Q: The target is a nuclear transport factor 2 family protein from Acidimicrobiia.

Target sequence: MSPGDVVRSYLAAFASGDADLIASHVADDFENDHASALGESSTGRTEYIGRLPGFLESLPGLRYDVERLIVEADQVAVAYRLVAMSDKHPVDLRGAMLLDVDDGLIVRRTDYWDSLTVLRQTGKA

Starting nanobody, numbered sequentially along its chain: EVQLLESGGGLVQPGGSLRLSCAASGRPLSDFVTAWFRQAPGKERELVSEILYDGTTNYADSVKGRFTISRDNSKNTLYLQMNSLKPEDTAVYYCNAVKTLPGYYGDYWGQGTLVTVSS

A: All structures and binding outcomes here are computed predictions, not measurements.

Q: The first trial swaps G to K at position 103 in the binder's CDR3, where glycine grazes target H34, E40, R51 and F55. Does the variant gain or lose affinity?

A: It loses a great deal of predicted affinity. No reliable binding pose emerges, perhaps because a long, positive side chain fits poorly near target R51 and R109.

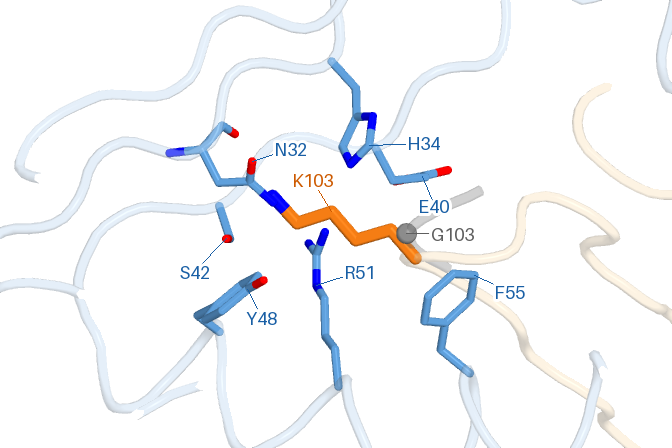
G to K at position 103, overlaid on the earlier pose near target H34, E40 and R51, with the old side chain gray, the new one orange and target residues blue. Here and below, any dashes link polar atoms that lie close in one sampled model; the discussion ignores those that don't recur across predictions.

Q: Binder Y105, also in CDR3, rests against the target helix at G54 and S58. Which way does binding move with Y to P at position 105?

A: Sharply downward in the prediction. The pose becomes uncertain; proline removes the aromatic face and constrains the backbone, and either could matter.

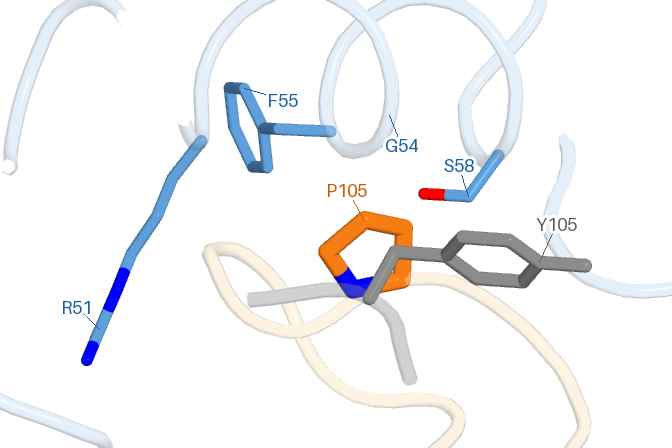
Y to P at position 105, near target G54, F55 and S58.

Q: Should I prioritize Y to L at position 105, replacing that same ring against target G54 and S58?

A: No, predicted binding falls steeply. Again the placement is unreliable, suggesting that hydrophobicity alone cannot replace a flat ring here.

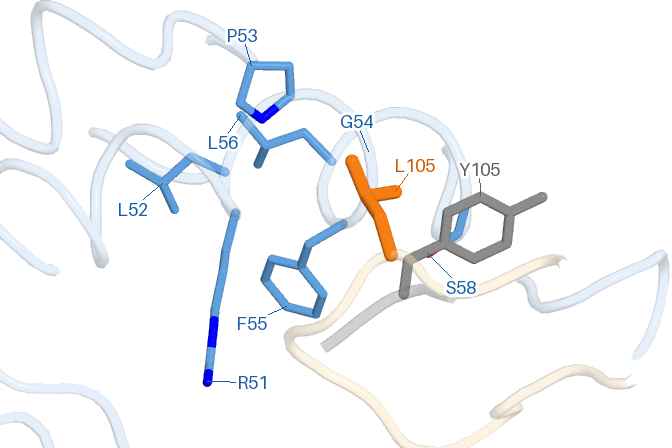
Y to L at position 105, overlaid on the earlier pose near target G54 and S58.

Q: Next come L to F at position 52 and Y to F at 53, in CDR2, with Y to L at 104. Binder L52 touches target K124; Y53 touches L38, L119 and K124, sharing a backbone hydrogen bond with the last; Y104 touches E40 and R51. Is this an improvement or a liability?

A: A major predicted liability. There is no dependable pose, and the swaps cannot be judged separately.

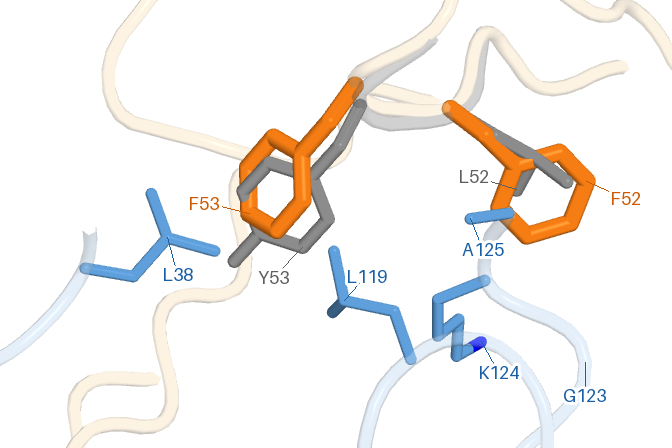
L to F at position 52 and Y to F at 53, overlaid on the earlier pose near target L38, L119 and K124.

Q: Explain whether G to F at position 103, where glycine skims target H34, E40, R51 and F55, gains or loses affinity.

A: It is predicted to lose heavily. The binder finds no convincing position, possibly because the bulky ring crowds polar target residues.

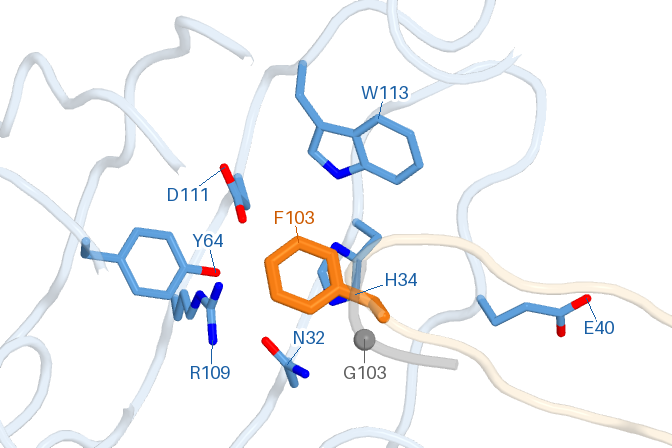
G to F at position 103, overlaid on the earlier pose near target N32, H34 and R109.

Q: This trial combines L to G at position 101, G to E at 103 and Y to F at 105. Binder L101 contacts target L38, W113 and V118, G103 makes only glancing contacts, and Y105 covers target G54 and S58. Is affinity gained or lost?

A: Predicted affinity is gained, and this becomes the working design. Binder E103 forms a salt bridge with target R109, hydrogen-bonds to N32, H34 and Y48, and touches F14 and F55. Binder F105 keeps the helix contacts, while G101 only brushes target F55 and binder P102 loses target V118. The polar network is a plausible cause, though no swap is isolated.

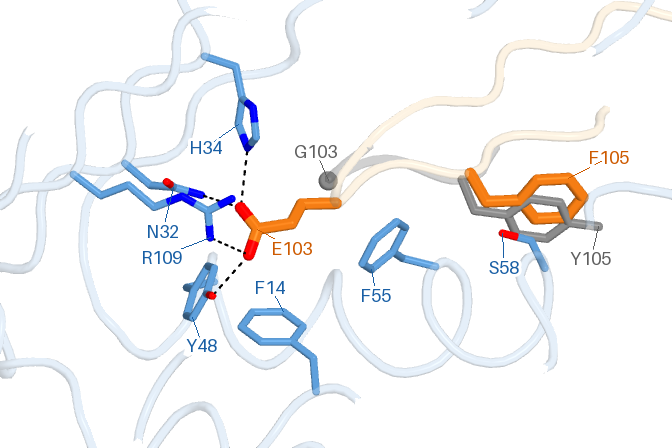
G to E at position 103 and Y to F at 105, near target N32, H34, Y48, S58 and R109.

Q: Which way does binding move with L to G at position 52, whose leucine leans on target K124?

A: Predicted binding stays about flat, so the working design stands. Glycine makes no lasting contact, while binder P102 picks up target L93 and binder Y104 picks up target R51. The leucine seems dispensable.

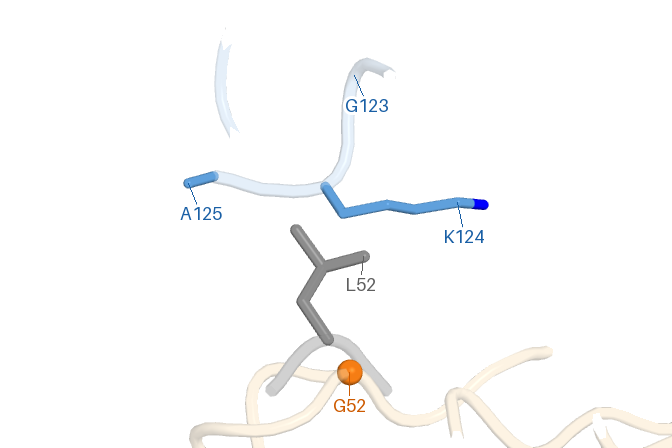
L to G at position 52, near target K124.

Q: Binder P102 sits against target L82 and W113. Should I prioritize P to A at position 102?

A: No, predicted binding drops sharply. Alanine touches target H34 and W113 but not L82. Binder K99 loses its hydrogen bond to the backbone of target L38, and binder E103 loses packing against target H34. Proline probably both fills space and shapes the loop.

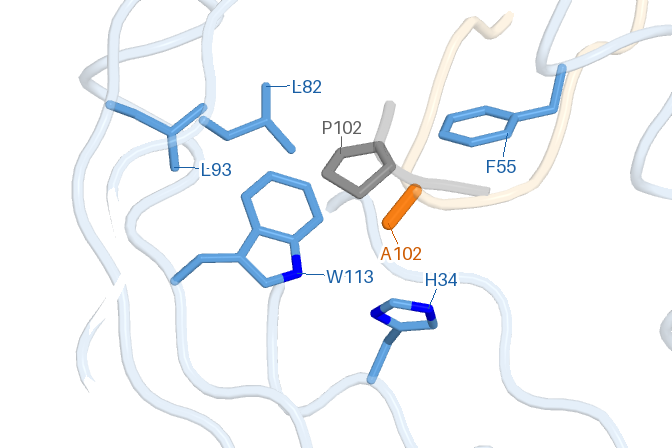
P to A at position 102, near target H34, L82 and W113.

Q: Is Y to L at position 104, where tyrosine touches target E40, an improvement or a liability?

A: A serious liability in the model. Leucine still touches target E40, and binder P102 gains target L93, so the contacts do not explain the loss.

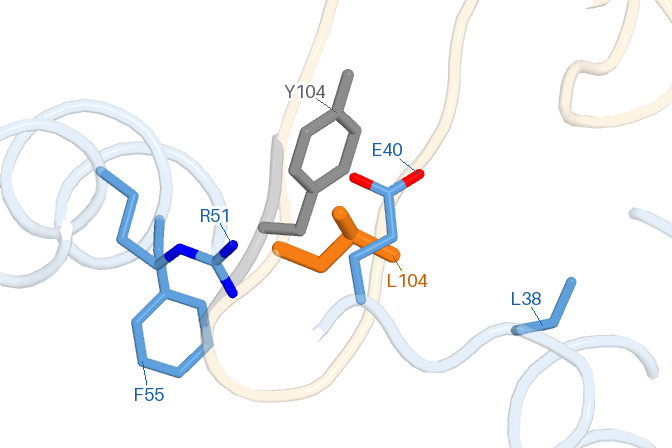
Y to L at position 104, near target E40 and R51.

Q: Binder E103 bonds with target N32, H34, Y48 and R109 and touches F14 and F55. Explain whether E to D at position 103 gains or loses affinity.

A: It gains predicted affinity and is carried forward. Aspartate keeps the bonds to target N32, H34 and R109, but gives up F14, F55 and the hydrogen bond to Y48. Binder Y104 gains target R51. The shorter acid may satisfy the same polar site with less strain.

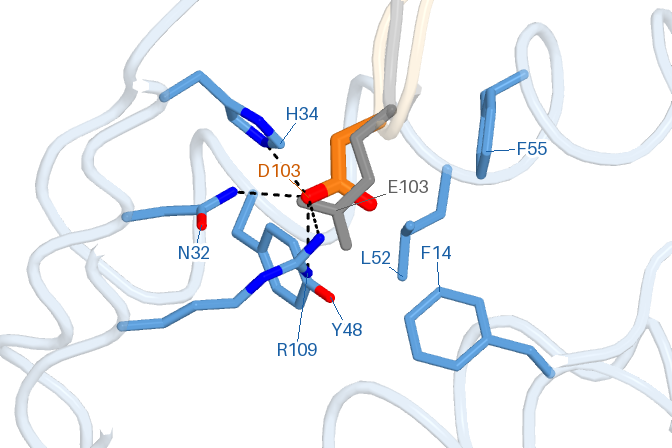
E to D at position 103, near target N32, H34, Y48 and R109.

Q: Binder D107, in CDR3, has no lasting target contact. Does D to N at position 107 gain or lose affinity?

A: Neither, by prediction, and it is not kept. Asparagine also stays clear of the target, so this charge appears unimportant.

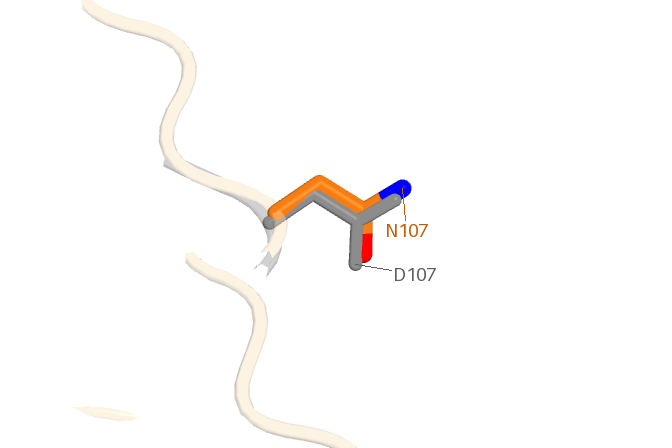
D to N at position 107, with no target residue close enough to draw.

Q: Which way does binding move with P to S at position 102, replacing the ring against target L82 and W113?

A: Far downward, as modelled. No clear pose remains. Like alanine, serine lacks proline's rigidity, and it also brings a hydroxyl to hydrophobic neighbors.

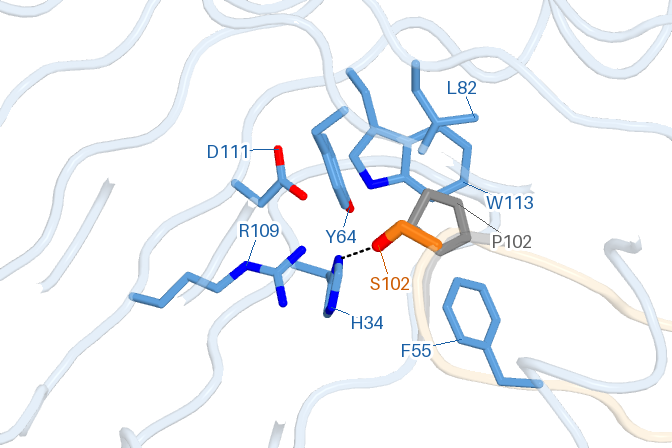
P to S at position 102, near target L82 and W113.

Q: Should I prioritize G to F at position 101, Y to F at 104 and F to Y at 105 together? Binder G101 grazes target F55 and W113, Y104 meets E40 and R51, and F105 meets G54 and S58.

A: No, expected binding falls a long way. Yet binder F101 reaches target L38, W113 and V118, and both other rings keep their partners. Binder Y53, D54 and T100 also gain contacts, with target K124, A125 and S58 respectively. The added contacts leave the loss unexplained.

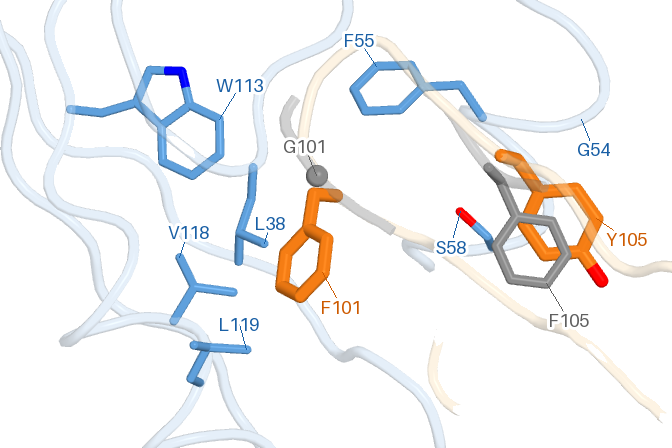
G to F at position 101 and F to Y at 105, near target L38, S58, W113 and V118.

Q: Is F to S at position 105, beside target G54 and S58, an improvement or a liability?

A: A large predicted liability. Serine only skims the helix. Binder D103 loses its bonds to target N32 and R109, instead meeting W113 and the E40 backbone, and binder V33 loses target K124. The ring may help hold the loop so that the aspartate lines up.

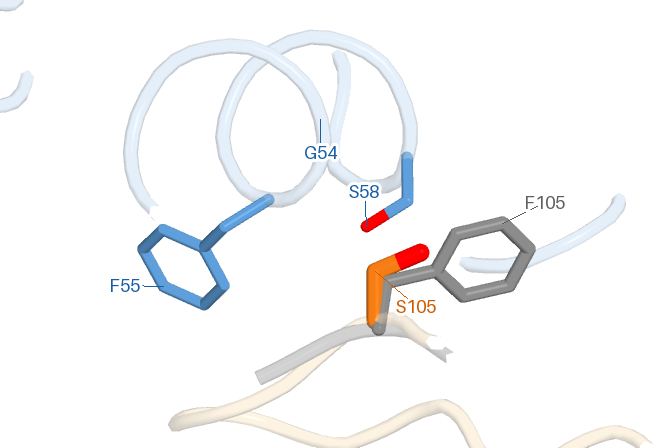
F to S at position 105, near target G54, F55 and S58.

Q: Now Y to E at position 53, K to R at 99 and G to H at 101. Binder Y53 touches target L38 and L119, K99 bonds to E40 and the L38 backbone, and G101 brushes F55 and W113. Explain whether affinity is gained or lost.

A: Much predicted affinity is lost. The pose is unresolved. An acid beside leucines could be costly, but no single swap can be blamed.

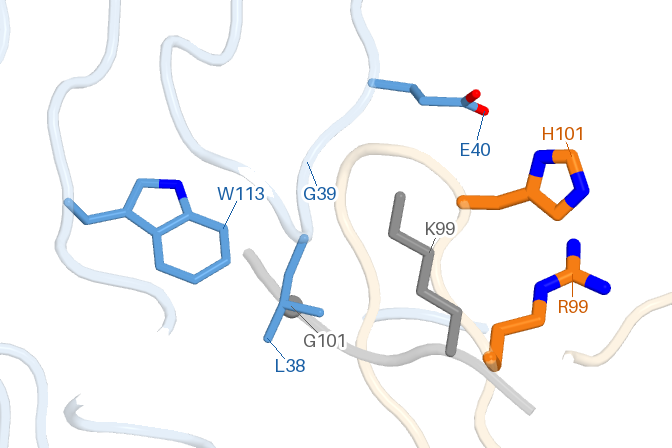
K to R at position 99 and G to H at 101, near target L38, E40 and W113.

Q: Does L to V at position 52, against target K124, gain or lose affinity?

A: Neither; the prediction hardly changes, and leucine stays. Valine keeps the contact. Together with the glycine result, this suggests that smaller residues are tolerated here.

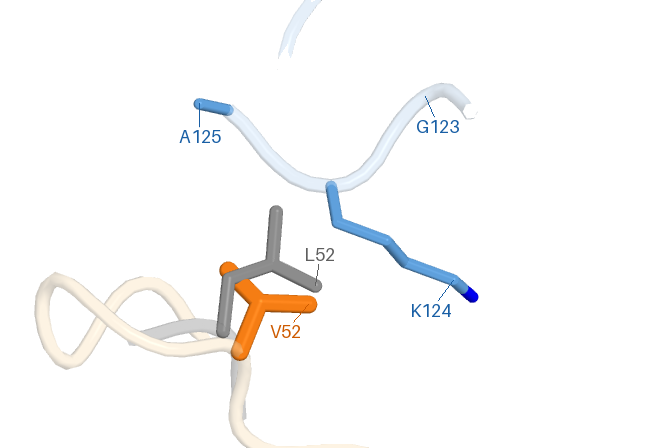
L to V at position 52, near target K124.

Q: Binder V98, in CDR3, makes no steady target contact. Which way does binding move with V to Y at position 98?

A: Upward in the prediction, and the swap joins the working design. Tyrosine reaches target K124, although binder K99 loses its hydrogen bond to the backbone of target L38. A ring lying against the lysine's long chain plausibly accounts for the gain.

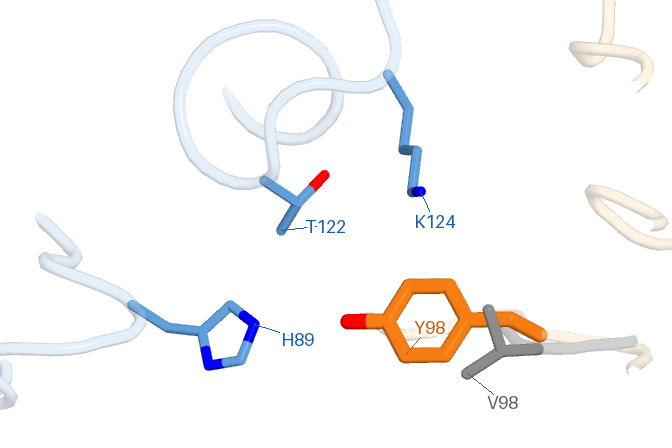
V to Y at position 98, near target H89, T122 and K124.

Q: Should I prioritize D to L at position 103, Y to I at 104 and F to L at 105 together? Binder D103 bonds with target N32, H34 and R109, Y104 touches E40 and R51, and F105 touches S58.

A: No, predicted binding falls heavily. No trustworthy pose survives. Losing the acid and both rings could each contribute.

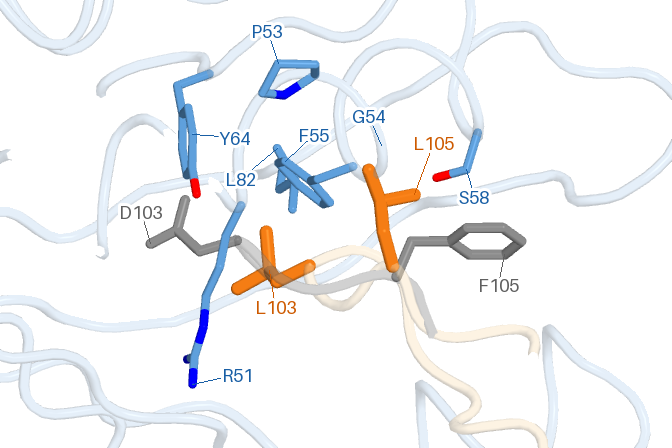
D to L at position 103 and F to L at 105, overlaid on the earlier pose near target R51, F55 and S58.

Q: Which design is best overall?

A: The one carrying V to Y at position 98, L to G at 101, G to D at 103 and Y to F at 105. It is predicted to bind far better than the start, with a confidently modelled interface.

Final sequence: EVQLLESGGGLVQPGGSLRLSCAASGRPLSDFVTAWFRQAPGKERELVSEILYDGTTNYADSVKGRFTISRDNSKNTLYLQMNSLKPEDTAVYYCNAYKTGPDYFGDYWGQGTLVTVSS

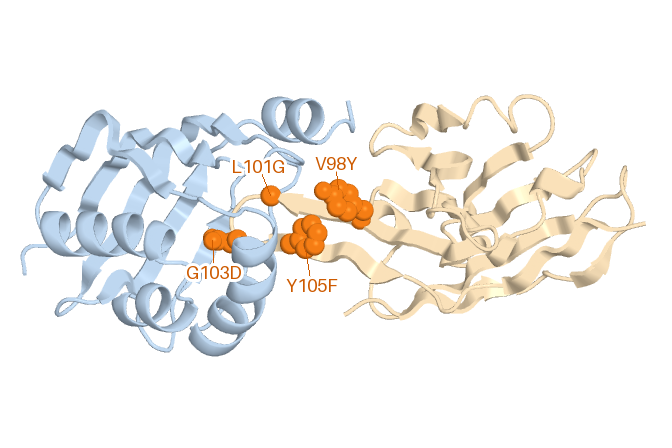
The final complex, with the target pale blue, the binder pale orange and side chains that differ from the start as orange spheres.

Q: What does this target want from a binder?

A: The predictions favor an acid at binder position 103, preferably aspartate, facing target N32, H34 and R109. Around it they favor proline at 102 against target W113, tyrosine at 104 by target E40 and R51, and an aromatic ring at 105 against the helix at target S58. Glycine at 101 accompanies the gains but is never tested alone.

Tyrosine at binder position 98 is favored beside target K124, which also meets binder V33, E50 and L52. Binder R27 and K99 form salt bridges with target E40, and binder Y53 covers target L38 and L119, though their individual worth is untested. Binder positions 52 and 107 tolerate the single swaps tried.

The predictions argue against lysine or phenylalanine at 103, alanine or serine at 102, and trading the rings at 104 or 105 for non-aromatic side chains. They also caution against judging a design by how many contacts it makes.